Biochemist: The target is thioredoxin 1 from Pseudomonas, and the binder is a 93-residue miniprotein.

The target sequence is MAIIEASDEVFTKEVLQASTPVVVEFSKPGVNKYPDPKDGTVMEQANNSSRMNEILDALSVDYGDRVKFVRIDLDSNPESAKLCGIAEAPALFFIQRAPEFHLKFWIKKRIDAMLE

The starting binder is PTEEEIDKSIKFYENAISFSKSLLKALEKLEKEGKGFPPGESRETPLREKDGDYIFIEKEPFSVKGNKNDIKIFEKWVKDLKKMKKEVKKAKS

Here is the predicted structure of the unmutated complex.
């Protein structure tokens, strides 16, 4: 299944209302520019978002309809970023709707980890 | 909790394990090719607070160690959930 390019407008529909787990990537693709130490000319290297995009594009092919893959441009979509509590790219989330039992299970695991 | 609810939770972590293994394999391949990501970019494992009816698991996108740890933790939690399912089933019989 191809990665869905989503936005604040469709985040609820594509992510929160999905019937499957969702891998969500917040991405800020581009290049890093730096001077060549040999002669000072500008060199470019794909940034981490661009490198992660390539990895996820390849991985998404293997999941079919079992897992939905969604990519969100970080700079253009501040509301989705705020909902997930992130300020930097790339960020990856694995998200699914959880029944009350699962929420309680997860909270207990957090508390137990804090007491260790 | 019902057996159905527990099964949903198990499936969630089984899918998270599968994705973590796939990502781990991709990262390890890049390291072998000399194209790995810079070391030392790790975040605390975020046990993100749930927002309403959802669980958000933040993944460490570039960490081989982080993905190995996630797999280990989630496999343990699947075992715990399966044990809980057996107890619920036993209590109904």
């Amino acid at each position: 299944m191809a990665i869905i390019e989503a936005s604040d407008e469709v985040f609820t529909k594509e992510v929160l209302q999905a019937s499957t787990p969702v891998v969500v990537e917040f991405s800020k693709p581009g290049v890093n520019k730096y001077p060549d130490p040999k002669d000072g000319t500008v060199m470019e290297q794909a940034n981490n978002s661009s490198r992660m995009n390539e990895i996820l594009d390849a991985l998404s092919v293997d999941y079919g309809d079992r897992v939905k893959f969604v990519r969100i441009d970080l700079d253009s979509n501040p509301e989705s970023a705020k909902l997930c509590g992130i300020a930097e790219a790339p960020a990856l989330f694995f998200i699914q709707r959880a029944p009350e039992f699962h929420l309680k299970f997860w909270i207990k695991k957090r508390i137990d980890a804090m007491l260790e | 909790p019902t057996e159905e609810e527990i099964d949903k939770s198990i499936k969630f972590y089984e899918n998270a394990i599968s994705f973590s293994k796939s990502l781990l394999k991709a990262l390890e391949k890049l390291e072998k090719e000399g194209k790995g990501f810079p070391p030392g970019e790790s975040r605390e494992t975020p046990l993100r607070e749930k927002d309403g009816d959802y669980i958000f698991i933040e993944k460490e996108p570039f960490s081989v160690k982080g993905n190995k740890n996630d797999i280990k933790i989630f496999e343990k939690w699947v075992k715990d959930l399966k044990k809980m399912k057996k107890e619920v089933k036993k209590a109904k019989s």

What is the site like?

Structural biologist: It is largely hydrophobic. The binder's second strand pairs with the target strand from Leu92 to Ala98, while its helices cover target Tyr63, Phe94, Phe101 and Phe105. All structures and binding changes here are computed, not measured.

Biochemist: Which way does the first step, F56Q, shift affinity?

Structural biologist: Neither way; predicted affinity is about unchanged. In the binder's second strand, Phe56 packs on target Cys84, Phe93 and Ile95. Glutamine keeps the latter two and hydrogen-bonds to the Cys84 backbone, perhaps offsetting the lost ring. The start remains the running best.

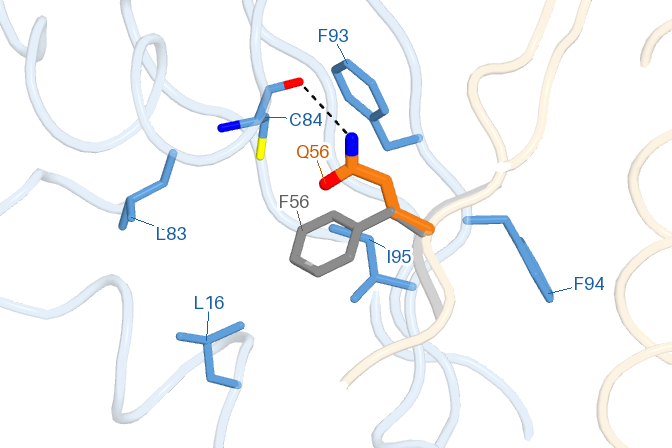
F56Q near target Cys84, Phe93 and Ile95, with the old side chain gray, the new one orange and target residues blue. These views use one predicted model apiece and draw its polar contacts as dashes; some don't hold up in repeat predictions, and the text doesn't count them.

Biochemist: Would you keep I6T or drop it?

Structural biologist: Either way; modelled binding hardly shifts, so Ile6 stays. It rests against target Phe101 from the binder's first helix. Threonine only grazes that ring, suggesting this contact contributes little.

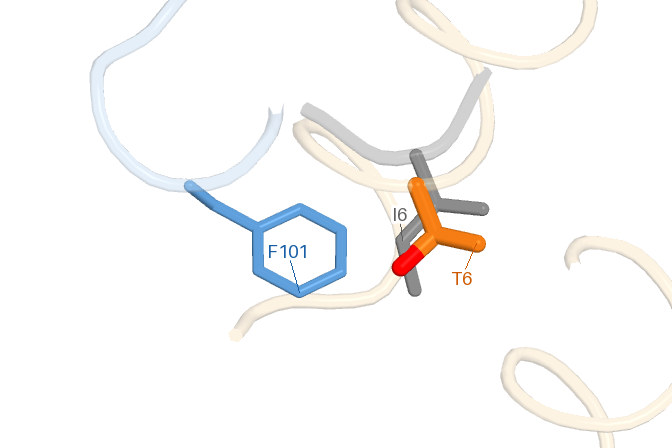
I6T beside target Phe101.

Biochemist: Is the effect of F37Y positive, negative or null?

Structural biologist: Null, by prediction. Binder loop residue Phe37 lies against target Asn48, Arg51 and Ile55, whereas tyrosine keeps only Arg51. The contacts don't explain why that costs so little. Phe37 stays.

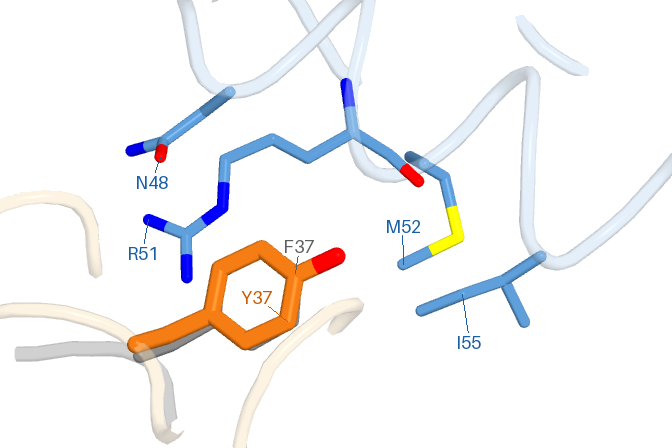
F37Y with target Asn48, Arg51, Met52 and Ile55.

Biochemist: Is the E60Q variant worse at binding than the running best?

Structural biologist: No, it is predicted to be far better, and it becomes the running best. Glu60, in the loop after the binder's second strand, has no stable target contact. Gln60 packs on target Leu92 and pairs with it backbone to backbone.

The pose also shifts. Binder Phe12 gains a backbone hydrogen bond to target Gln96 but leaves Phe94, and binder Tyr13 loses its hydrogen bond to target His102. Leu92's original partner is binder Lys59, so the strand pairing appears to slip by one residue. Removing a charge may make this hydrophobic edge easier to approach, though the gain could come from the whole rearrangement.

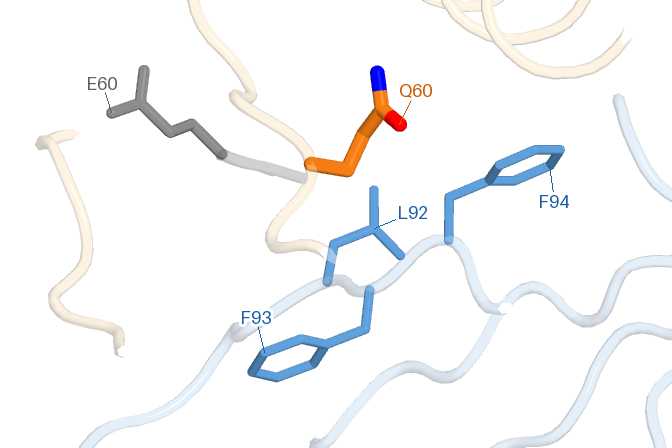
E60Q near target Leu92, Phe93 and Phe94, with the old binder laid onto the new pose.

Biochemist: On that background, is binding impaired by N15Q?

Structural biologist: No, it is preserved in the model. From the binder's first helix, either amide packs on target Pro21 and Phe94 and hydrogen-bonds to Gln96. The extra length brings no evident benefit, so Asn15 stays.

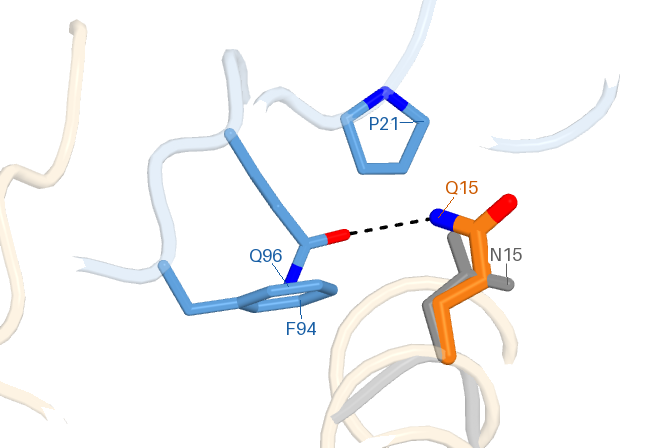
N15Q with target Pro21, Phe94 and Gln96.

Biochemist: Does A26E disrupt association with the target?

Structural biologist: No, computed association is essentially unaffected. Ala26, in the binder's first helix, just brushes target Ile55. Glutamate packs against it, presumably through its methylenes, but the edit isn't carried forward.

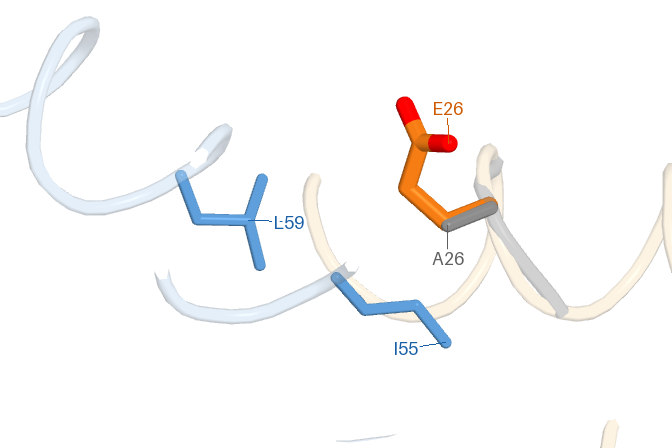
A26E near target Ile55 and Leu59.

Biochemist: In which direction does N15H move affinity?

Structural biologist: Neither; it likely stays level. Histidine reproduces asparagine's packing on target Pro21 and Phe94 and its hydrogen bond to Gln96. The position seems to accept several polar shapes, and Asn15 remains.

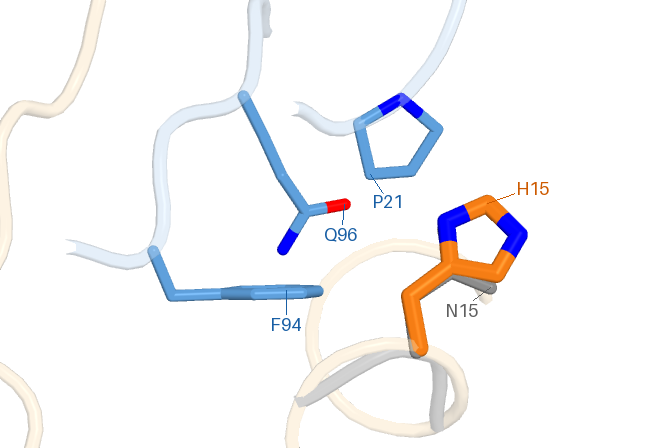
N15H with target Pro21, Phe94 and Gln96.

Biochemist: Is Y54F one to keep or drop?

Structural biologist: Either would do; expected binding is similar, so Tyr54 stays. Both residues, in the binder's second strand, pair with the backbone of target Ala98 and pack on Glu100 and Leu103. The hydroxyl looks dispensable.

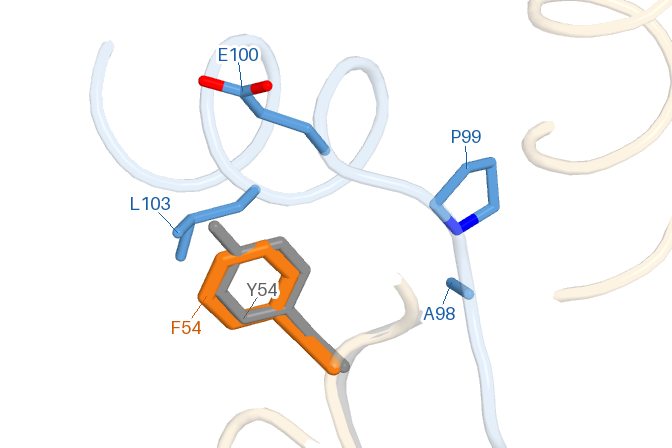
Y54F with target Ala98, Glu100 and Leu103.

Biochemist: Is Q60W positive, negative or null for affinity?

Structural biologist: The prediction is null. Tryptophan keeps glutamine's backbone pairing and packing with target Leu92 and adds Phe94, while binder Ala16 loses Phe94 and binder Phe19 loses target Leu59. Two very different uncharged residues perform alike, suggesting the shared pairing matters more than size. Gln60 stays.

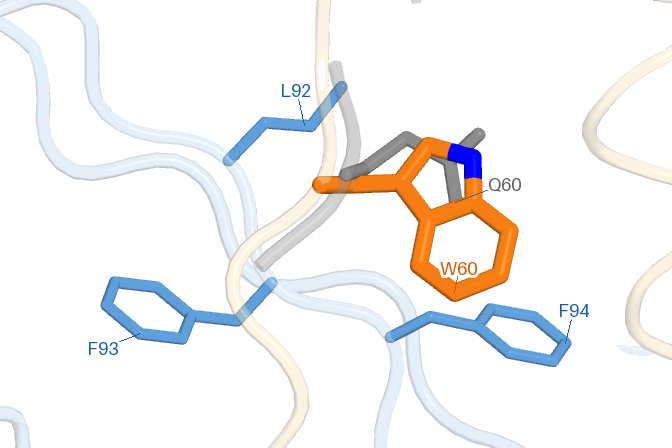
Q60W with target Leu92, Phe93 and Phe94.

Biochemist: Does the L23F variant bind worse than the running best?

Structural biologist: No, it is modelled as equivalent. Leu23, in the binder's first helix, only skims target Ile55, Leu59 and Leu92. Phenylalanine settles against Met52, Ile55 and Leu92. The ring suits this hydrophobic patch but brings no clear gain, so Leu23 stays.

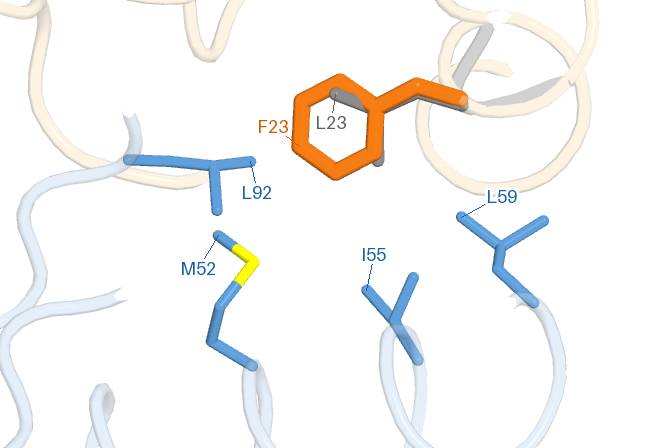
L23F among target Met52, Ile55, Leu59 and Leu92.

Biochemist: Is binding impaired by F37Y in the shifted pose?

Structural biologist: No, predicted binding is preserved. Binder Phe37 now touches target Asn48, Arg51, Met52 and Ile55. Tyrosine gives up Arg51 and Ile55 but hydrogen-bonds to the backbones of Asn48 and Met52. Either ring seems adequate in both poses, and Phe37 remains.

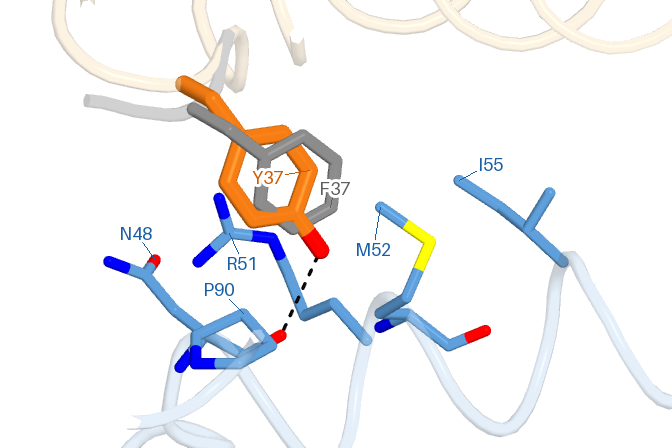
F37Y with target Asn48, Arg51, Met52, Ile55 and Pro90.

Biochemist: Does E5D disrupt association?

Structural biologist: No, the model leaves it about the same. Early in the binder's first helix, both acids lean on target Phe101, so shortening the side chain changes little. Glu5 stays.

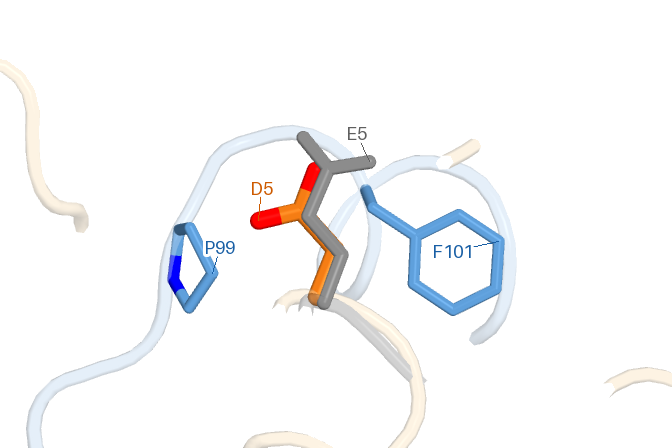
E5D near target Pro99 and Phe101.

Biochemist: Which way does I55V push affinity?

Structural biologist: Neither way, as far as the prediction shows. Ile55, in the binder's second strand, packs on target Leu16. Valine makes only glancing contact with Leu16, Ile95, Gln96 and Arg97. Both β-branched residues suit a strand, which may matter more than that packing. Ile55 stays.

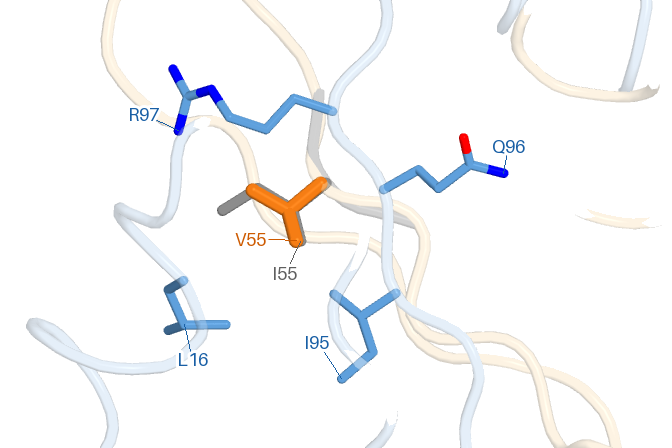
I55V with target Leu16, Ile95, Gln96 and Arg97.

Biochemist: Would you keep or drop F19L?

Structural biologist: Either way; computed binding holds steady, so Phe19 stays. From the binder's first helix, its ring reaches target Val23, Leu59, Tyr63, Phe69, Leu92 and Phe94. Leucine packs only on Val23 and Phe94, keeping the backbone hydrogen bond to Tyr63. Binder Ser22 and Leu23 pick up target Leu59, which may compensate.

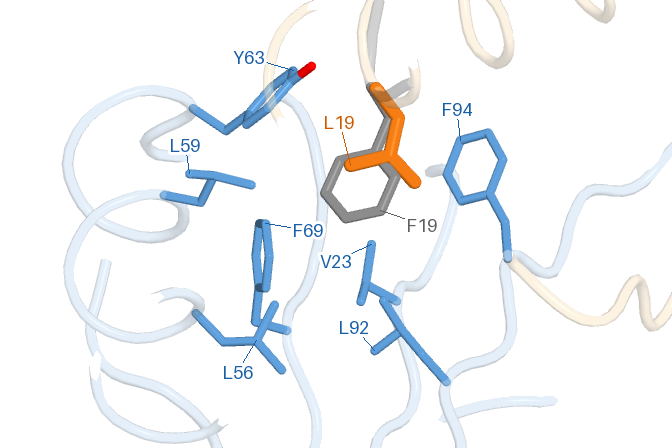
F19L among target Val23, Leu59, Tyr63, Phe69, Leu92 and Phe94.

Biochemist: Is the effect of K35E positive, negative or null?

Structural biologist: Null, in the model. This binder loop position hydrogen-bonds to target Arg51 through its backbone, before and after. Glutamate forms no salt bridge there, which may be why reversing the charge matters little. Lys35 stays.

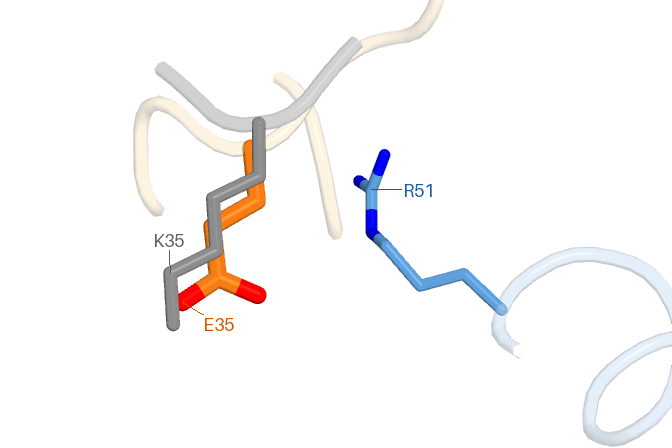
K35E beside target Arg51.

Biochemist: Is the W77D variant a worse binder than the running best?

Structural biologist: No, it is predicted to be better, and it becomes the running best. Trp77, in the binder's second helix, packs on target Phe105 and Lys109. Aspartate keeps both contacts and adds a salt bridge to Lys109. With binder Lys76 also near that lysine, another negative charge plausibly helps. Elsewhere, binder Leu23 and Ala26 gain packing on target Leu92 and Ile55, so the bridge may not act alone.

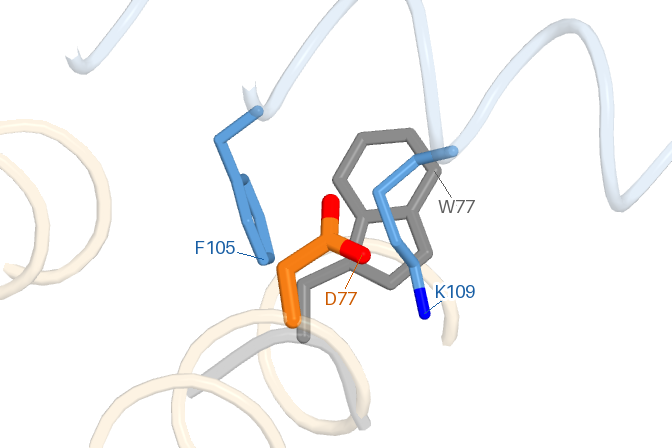
W77D with target Phe105 and Lys109.

Biochemist: Which design is best overall?

Structural biologist: E60Q/W77D, which is predicted to bind far better than the start, with a confidently modelled interface.

Its sequence is PTEEEIDKSIKFYENAISFSKSLLKALEKLEKEGKGFPPGESRETPLREKDGDYIFIEKQPFSVKGNKNDIKIFEKDVKDLKKMKKEVKKAKS

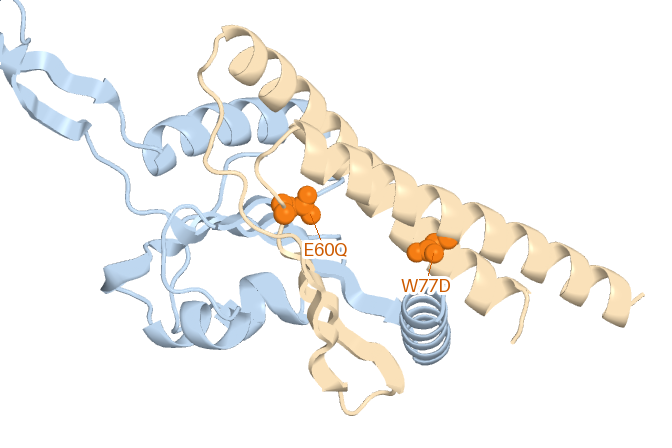
The final complex, with the target pale blue, the binder pale orange and side chains that differ from the start as orange spheres.

Biochemist: So what does this target want from a binder?

Structural biologist: The predictions favor backbone pairing along its strand, with binder Tyr54, Phe56, Glu58 and Gln60 facing target Ala98, Gln96, Phe94 and Leu92. They prefer an uncharged residue at binder position 60, and an acid at 77 joining binder Asp80 against target Lys109.

Hydrophobic side chains carry much of the rest: phenylalanine or leucine at binder position 19 against target Val23 and Phe94, an aromatic at 37 near target Met52, and binder Leu81 and Met84 over target Phe101 and Phe105. Binder position 15 accommodates polar residues that hydrogen-bond to target Gln96.

No edit clearly weakens predicted binding, so the cautions are modest. Avoid glutamate at binder position 60, and don't rely on bulk alone, since larger side chains at 23, 26 and 60 add contacts without a clear predicted gain.